# Fitting an antibody to a polar patch on a DUF1330 protein

A polar protein surface poses a problem of exchange. Its amides, charges and exposed backbone already form hydrogen bonds with water, so a binder must repay each one it buries while finding enough nonpolar surface to pack against. The site here, on a DUF1330 domain-containing protein from Pseudomonadota, is a largely polar patch assembled from helices, strands and loops.

Target sequence: MLKKIMLSALVMASMTAHAMASRPAYYVAEFQATDPQGIKPYSEQVESTFKPYSGRFIVRGGVLDVKEGFGAQGRLVIIKFDSLKQAQDWYNSAGYQKIIPIRHRSGNSRTYIVEGQLD

Starting antibody Fv: VH: QVQLVQSGAEVKKPGASVKVSCKAFGYIFIRDMIHWVRQAPGQGLEWVGWIIPENGRTNYAQKFQGRVTMTRDTSISTAYMELSRLRSDDTAVYYCARVRFITNKADIWGQGTMVTVSS VL: DIQMTQSPSSVSASVGDRVTIACRASESIEDYLNWYQQRPGKAPQLLIYAASKLHSGVPSRFSGSGSGTDFTLTINSLQPEDFATYYCQQAYSKNRTFGGGTKLEIK

The two are predicted to dock like this:
């Protein structure tokens, strides 16, 4: 009886921990600069806005080798977050929203957040 | 073949308006900028402004602010530049050019449209 | 606006010569500088972008150098087809500007 109760508690704790495990998420941005000078303040500040939310660059304007189709429209940036919620909380944060107008007036962009797989 | 084909030469009187067209062939019109550049007889190149065909956003040189309007029709891959309240020193060849976002290079130019303003 | 100053305004040279054209920006434009060639009666054509990168199909006798405010276009072993007017252009600010041009005349 005691072993069955402890086993059930361990399974529930494991299932609870597993159910709370979060997949990573990726903010993807394709940026077409119309004002390379004007984007500089955004580029200088953006990292400080996402670091508190677990964000880190994994692609920052690297060479794009297009194999089929047209590829990214502009410079490609990918920021990895530990969870979808953290990526969303960052995007909606006061810190990021304060600088987002700089990006909007300095170029054309396509941005989205995508949930990744556990690994 | 990638090319830009402009409308034909125009003769105008002072105070009139002119609208020059620029039709794109051989590439996806909304993926790049269109810039307008003019050249008075015997003079250098002068930047007039740009338009982003995807969303219609524009930026004009201060000299032309209030007199120039740049538009586009994405359904026929055509950009337009309208210059109003013409005066004799607006006599020039007007070029459209495709400008790539990442490299900021004007790699394809239209043949030019001569606009003559005479009384 | 960022002002672009070219020098000289004109130059005469012989086939086979090395020609250098200077371009100066009124403030730093990093490497956001393009060079264009315009033959008489023709539309401009791109030669160099990002200060030093050769556009596809441009002969290797053309080269660009510089960053910040001072830039140079060099033509090695001048050919008859190189007589034209050359323009620099900054693409750093959203208000693009051209230099005044340099006319290259072949002796």
């Amino acid at each position: 009886m005691l072993k069955k109760i402890m086993l059930s508690a361990l399974v529930m704790a494991s299932m609870t921990a597993h159910a709370m495990a979060s997949r990573p998420a990726y903010y993807v941005a394709e940026f077409q600069a119309t004002d390379p000078q004007g984007i500089k303040p955004y580029s200088e500040q953006v990292e400080s806005t996402f670091k508190p939310y677990s964000g880190r660059f994994i692609v920052r304007g690297g060479v794009l080798d297009v194999k089929e189709g047209f590829g990214a429209q502009g410079r490609l940036v990918i920021i990895k977050f530990d969870s979808l919620k953290q990526a969303q909380d960052w995007y909606n944060s006061a810190g990021y929203q304060k600088i987002i107008p700089i990006r909007h007036r300095s170029g054309n962009s396509r941005t989205y957040i995508v949930e990744g797989q556990l690994d | 073949q990638v090319q830009l084909v402009q409308s034909g030469a125009e003769v105008k009187k002072p105070g009139a308006s002119v609208k020059v067209s620029c039709k794109a062939f051989g590439y996806i019109f909304i993926r790049d900028m269109i810039h307008w550049v003019r050249q008075a007889p015997g003079q250098g190149l002068e930047w007039v402004g740009w338009i982003i065909p995807e969303n219609g956003r524009t930026n004009y040189a201060q000299k032309f602010q209030g007199r120039v309007t740049m538009t586009r029709d994405t359904s026929i891959s055509t950009a337009y530049m309208e210059l109003s309240r013409l005066r004799s020193d607006d006599t020039a060849v007007y070029y459209c050019a495709r400008v790539r976002f990442i490299t900021n290079k004007a790699d394809i130019w239209g043949q030019g449209t001569m606009v003559t303003v005479s009384s | 606006d960022i002002q672009m100053t070219q020098s000289p305004s004109s130059v005469s040279a012989s086939v086979g010569d090395r020609v250098t054209i200077a371009c100066r920006a009124s403030e730093s434009i990093e490497d956001y500088l393009n060079w264009y060639q315009q033959r008489p009666g023709k539309a401009p054509q791109l030669l160099i972008y990002a200060a030093s990168k050769l556009h596809s199909g441009v002969p290797s006798r053309f080269s660009g150098s510089g960053s910040g405010t001072d830039f140079t276009l060099t033509i090695n072993s001048l050919q008859p087809e190189d007589f034209a007017t050359y323009y620099c252009q900054q693409a750093y600010s959203k208000n693009r500007t051209f230099g005044g041009g340099t006319k290259l005349e072949i002796k």

Binder residues carry H: or L: for the heavy or light chain, numbered sequentially along each chain, and target residues have no prefix. Every structure and outcome below is a model's prediction, untested by experiment.

At the start, H:Met33, H:Trp50 and H:Ile52 gather around Thr34. The light chain covers Asp35, Pro36, Gln37 and Lys40, while the heavy-chain loops also reach Gln32, Phe70, Gln73, Gly74 and the stretch from His104 to Asn108. Each variant is built on the best design so far and compared with it.

## The heavy chain around Thr34 and Gln32

The swap H:M33A is predicted to be a neutral change. The methionine lies against Thr34, whereas alanine makes no lasting contact with the target, and H:Arg31 also loses its packing on Gln73. Neither contact appears to contribute much, and the starting design stays.

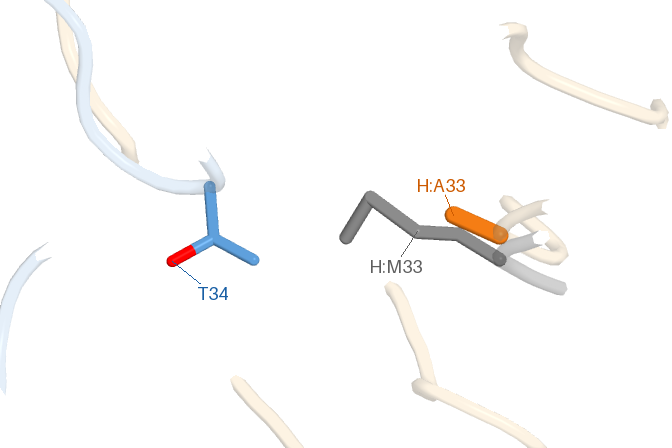
H:M33A beside Thr34, with the old side chain gray, the new one orange and the target residue blue. Throughout, dashed lines are the polar contacts of just the one model drawn; the text counts only contacts that most of the models share.

Computed against the starting design, H:E54N comes out flat for binding. Glutamate only grazes Gln32, Gln73 and Asn108, and the shorter, neutral asparagine grazes Gln73 alone. H:Arg31 again stops packing on Gln73. A charge so loosely engaged seems dispensable, but the swap brings no gain and is dropped.

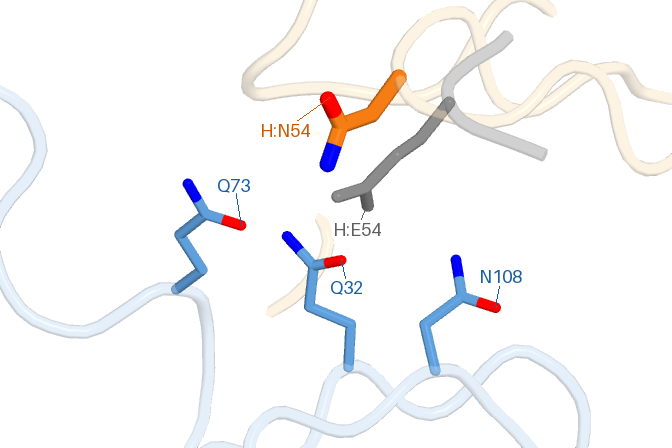
H:E54N with the target's Gln32, Gln73 and Asn108.

## CDR-L3 and CDR-H2 along Thr34 to Lys40

When L:S93T is introduced, predicted binding is essentially unchanged. Serine skims Asp35 and Gln37, while threonine, with its extra methyl group, packs against Gln37. L:Lys94 gains a hydrogen bond to the Arg105 backbone, but L:Glu27 loses its bond to Gln37. The gains and the loss may cancel, and serine stays.

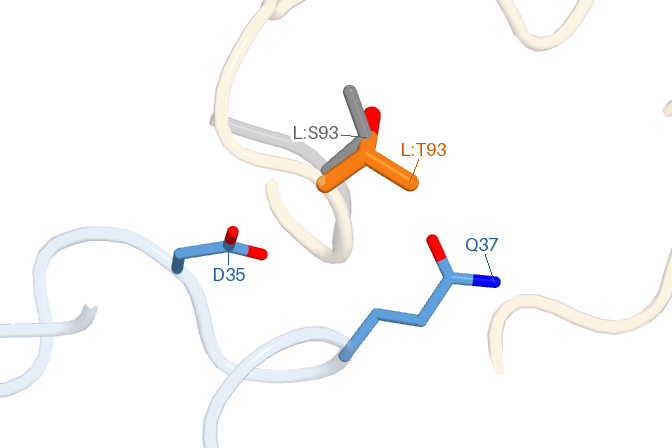
L:S93T with the target's Asp35 and Gln37.

If the binder undergoes L:Y92H, the complex is expected to form far less readily. Tyrosine spreads across Pro36, Gln37 and Lys40, and its backbone hydrogen-bonds to that of Gln37. The histidine variant cannot be placed reliably on the target, so its contacts are unknown. A smaller, more polar ring may be a poor cover for proline and the hydrocarbon stems of glutamine and lysine. Tyrosine is retained.

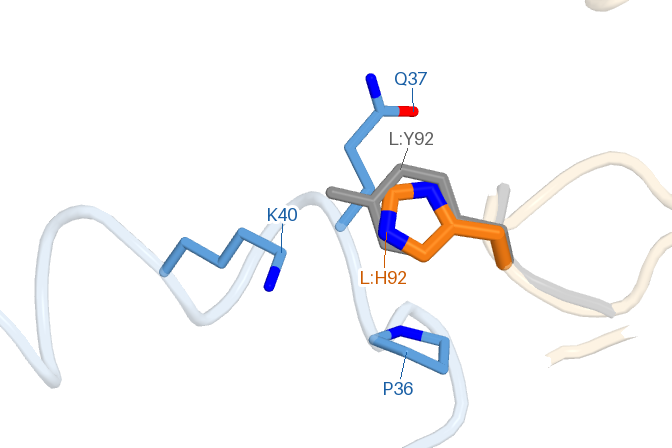
L:Y92H with the target's Pro36, Gln37 and Lys40.

L:Y92S probably makes a worse binder, by the model's estimate. Serine keeps the backbone bond, packs against Gln37 and adds another hydrogen bond to it, but no longer covers Pro36 or Lys40. Elsewhere, H:Arg31 gains a bond to the Phe70 backbone and H:Glu54 a salt bridge with Arg110. These polar additions apparently fail to repay the lost packing, and the variant is set aside.

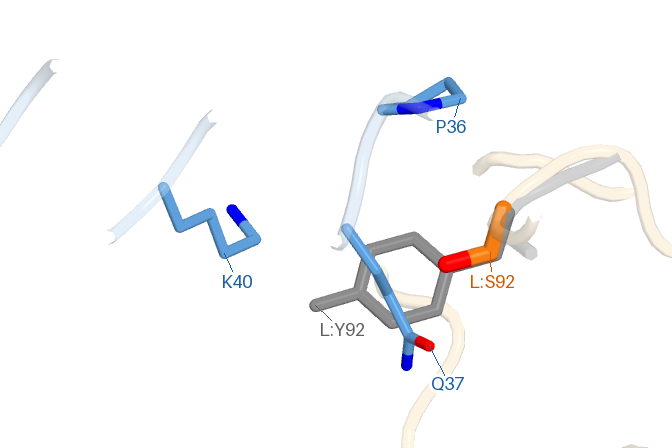
L:Y92S with the target's Pro36, Gln37 and Lys40.

For H:W50S together with L:K94S, the computed outcome is strongly negative for binding. In the starting design, tryptophan rests on Thr34 and lysine lies against Asp35. With two small serines in their place, no trustworthy arrangement of the complex emerges. Lost packing is a plausible cause, but the damage cannot be assigned to either swap, and neither is kept.

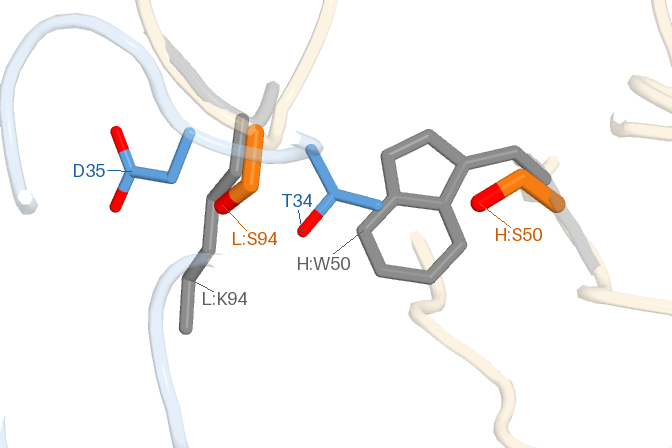
H:W50S and L:K94S with the target's Thr34 and Asp35.

Introducing H:I52L leaves modelled binding about where it was. Leucine packs against Thr34 as isoleucine does. The two have the same volume and differ in where they branch, so branching alone seems to matter little here. The starting design remains the best so far.

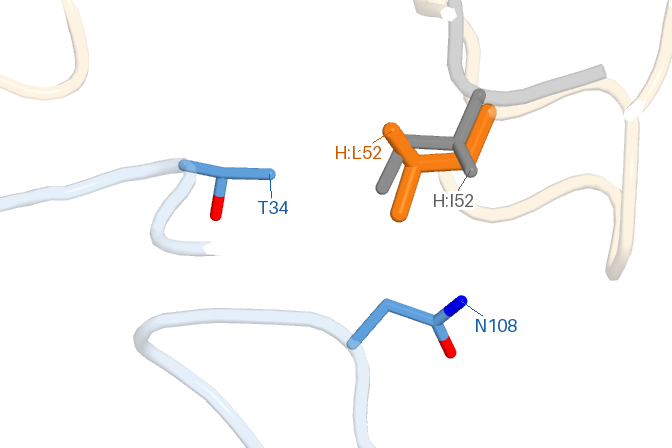
H:I52L with the target's Thr34 and Asn108.

## CDR-H3 and CDR-L3 around Ala33 and Pro36

With H:N104Q, the complex is predicted to form more readily. Asparagine only brushes Ala33 and Pro36. Glutamine, one methylene longer, hydrogen-bonds to the Ala33 backbone and packs against Pro36. The likely lesson is reach: the same amide becomes useful once it can meet a partner. This variant becomes the best design so far, and H:Gln104 is carried forward.

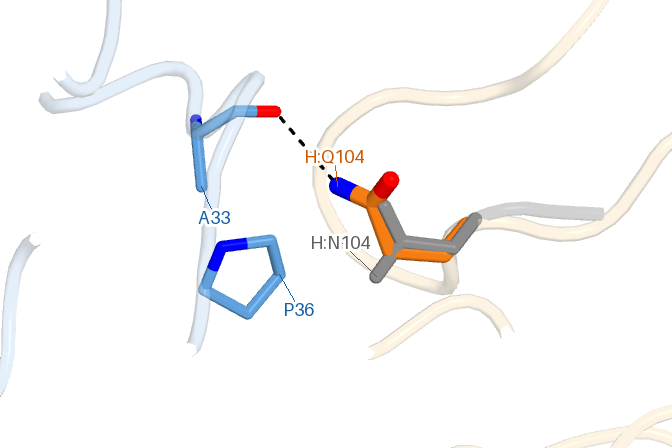
H:N104Q with the target's Ala33 and Pro36.

On that background, L:Y92F is modelled as a neutral change. Phenylalanine preserves the packing on Pro36, Gln37 and Lys40, along with the backbone bond to Gln37. Since only the hydroxyl is removed, the ring appears to do the side chain's work. Tyrosine stays.

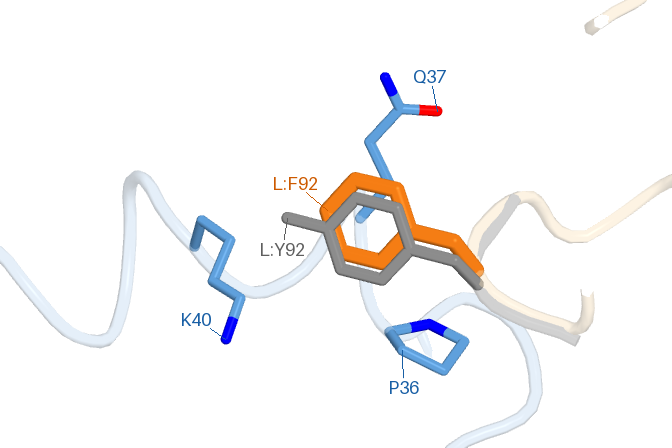
L:Y92F with the target's Pro36, Gln37 and Lys40.

Computed against the best design so far, H:F101V is negative for binding. In this design phenylalanine lies over both Gln32 and Ala33, whereas valine reaches only Gln32. A new hydrogen bond from the H:Arg31 backbone to Gln32 does not compensate. The position seems to need a broad side chain to span this piece of strand, and valine is discarded.

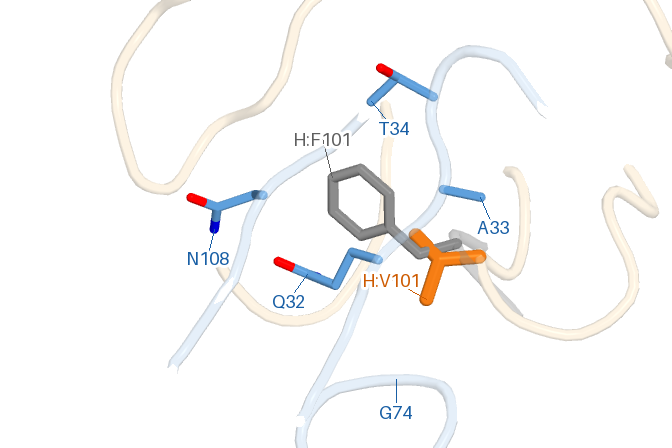
H:F101V with the target's Gln32, Ala33, Thr34, Gly74 and Asn108.

When L:S93N is introduced, expected binding hardly moves. Asparagine turns serine's glancing contact with Gln37 into a hydrogen bond. That bond may merely replace one with water, a common reason why added polar contacts gain nothing. The swap is not kept.

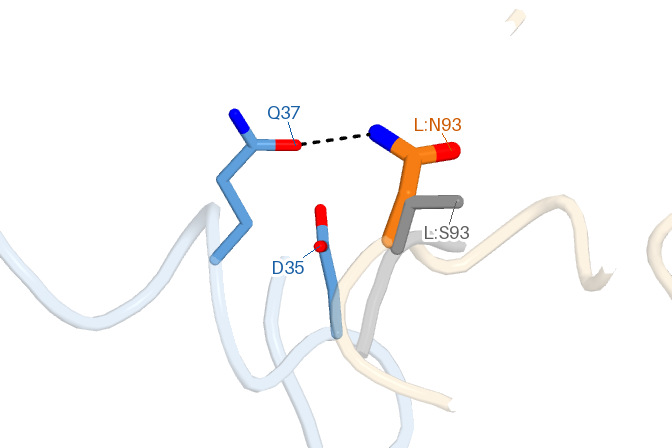
L:S93N with the target's Asp35 and Gln37.

## Packing at Thr34 and the Pro36 helix

If the binder takes on H:I52V, its complex is expected to form more readily. Isoleucine packs against Thr34, while valine, one carbon smaller, only skims Thr34 and Asn108. The contacts do not explain the gain. Relief of crowding is one possibility, consistent with leucine behaving like isoleucine. H:Val52 joins H:Gln104 in the best design so far.

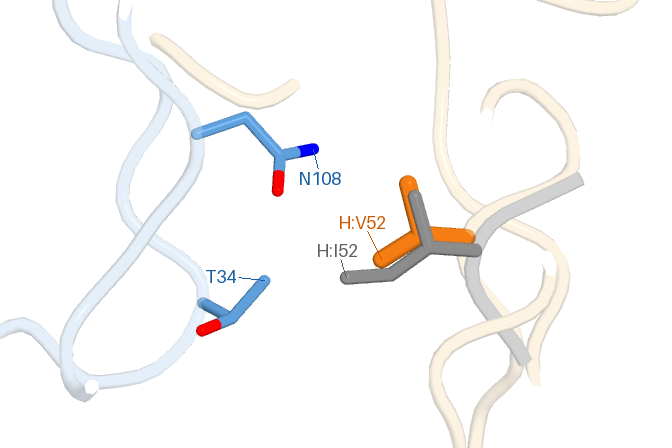
H:I52V with the target's Thr34 and Asn108.

L:Y92F, now made with H:Val52 present, is again predicted to be neutral. The ring still covers Pro36, Gln37 and Lys40, and the backbone bond persists. The hydroxyl thus looks optional in both backgrounds, and the design keeps its tyrosine.

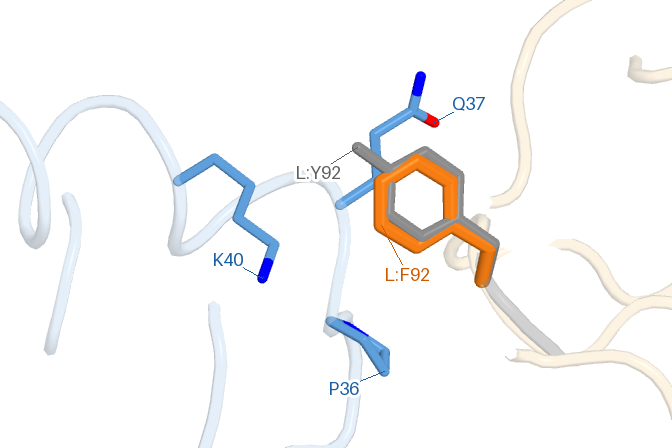
L:Y92F beside the target's Pro36, Gln37 and Lys40.

For L:Y92Q, the computed outcome is strongly negative for binding. Glutamine retains the backbone bond and the packing with Gln37 but gives up Pro36 and Lys40. As with serine, a polar side chain seems unable to replace the flat ring, although the contacts do not show why the penalty is larger here. The variant is dropped.

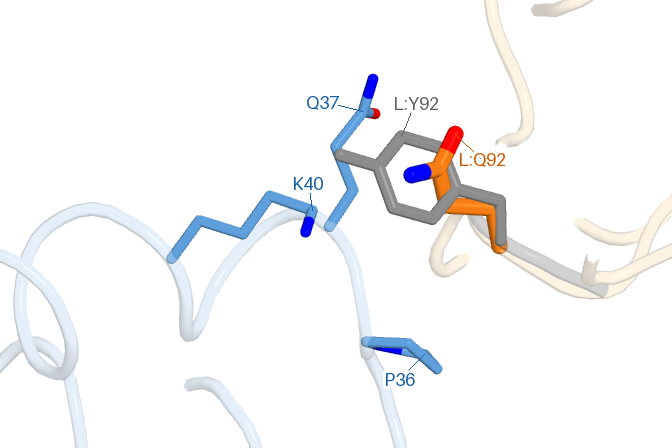
L:Y92Q with the target's Pro36, Gln37 and Lys40.

## The heavy chain at Gln32 and Asn108

When H:E54Q and H:F101Y are introduced together, predicted binding improves. H:Gln54 sheds the negative charge and stays peripheral, brushing Gln32 and Asn108 where glutamate brushes Gln32 and Gln73. H:Tyr101 keeps the ring's packing on Gln32 and Ala33 and adds a hydrogen bond to Asn108. That bond is an attractive explanation, but neither swap is tested alone, so the credit belongs to the pair. Both are kept.

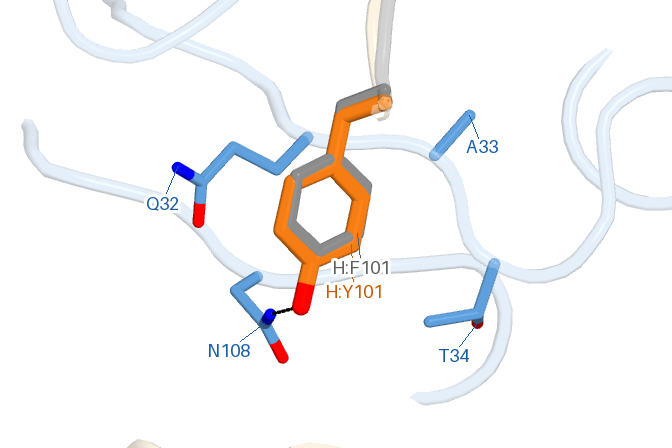
H:F101Y with the target's Gln32, Ala33, Thr34 and Asn108.

## The whole interface

The best design overall carries H:I52V, H:E54Q, H:F101Y and H:N104Q, with the light chain unchanged. It is predicted to bind far better than the starting design, and its interface is modelled with confidence.

Final sequence: VH: QVQLVQSGAEVKKPGASVKVSCKAFGYIFIRDMIHWVRQAPGQGLEWVGWIVPQNGRTNYAQKFQGRVTMTRDTSISTAYMELSRLRSDDTAVYYCARVRYITQKADIWGQGTMVTVSS VL: DIQMTQSPSSVSASVGDRVTIACRASESIEDYLNWYQQRPGKAPQLLIYAASKLHSGVPSRFSGSGSGTDFTLTINSLQPEDFATYYCQQAYSKNRTFGGGTKLEIK

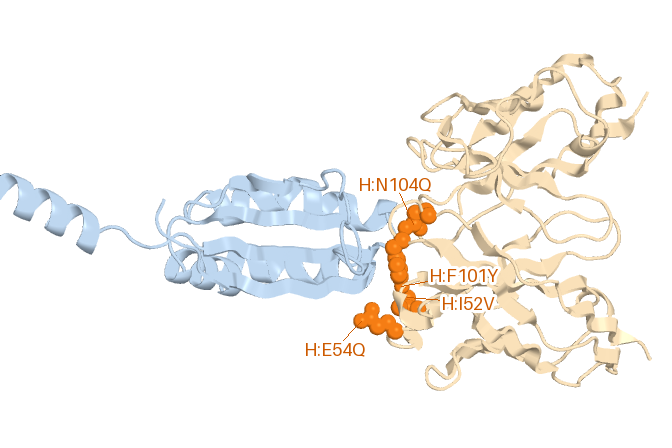
The final complex, with the target pale blue, the binder pale orange and the side chains that differ from the start as orange spheres.

For this target, the predictions favor two aromatic platforms. L:92 needs the six-membered ring of tyrosine or phenylalanine across Pro36, Gln37 and Lys40. H:101 prefers a ring over Gln32 and Ala33, and does best as tyrosine paired with H:Gln54. The predictions also favor glutamine at H:104, long enough to reach the Ala33 backbone, and a compact valine at H:52.

Around these positions, H:Arg57 and L:Arg96 hydrogen-bond to the target's backbone, H:Asn55 bonds to Asn108, and L:Glu30 pairs with Lys40, though no variant tests their worth. H:33, H:54 and L:93 tolerate the single swaps tried.

The predictions argue against histidine, serine or glutamine at L:92, against valine at H:101, and against cutting both H:Trp50 and L:Lys94 down to serine. Polar as this site is, they favor hydrogen bonds added while the ring packing stays intact.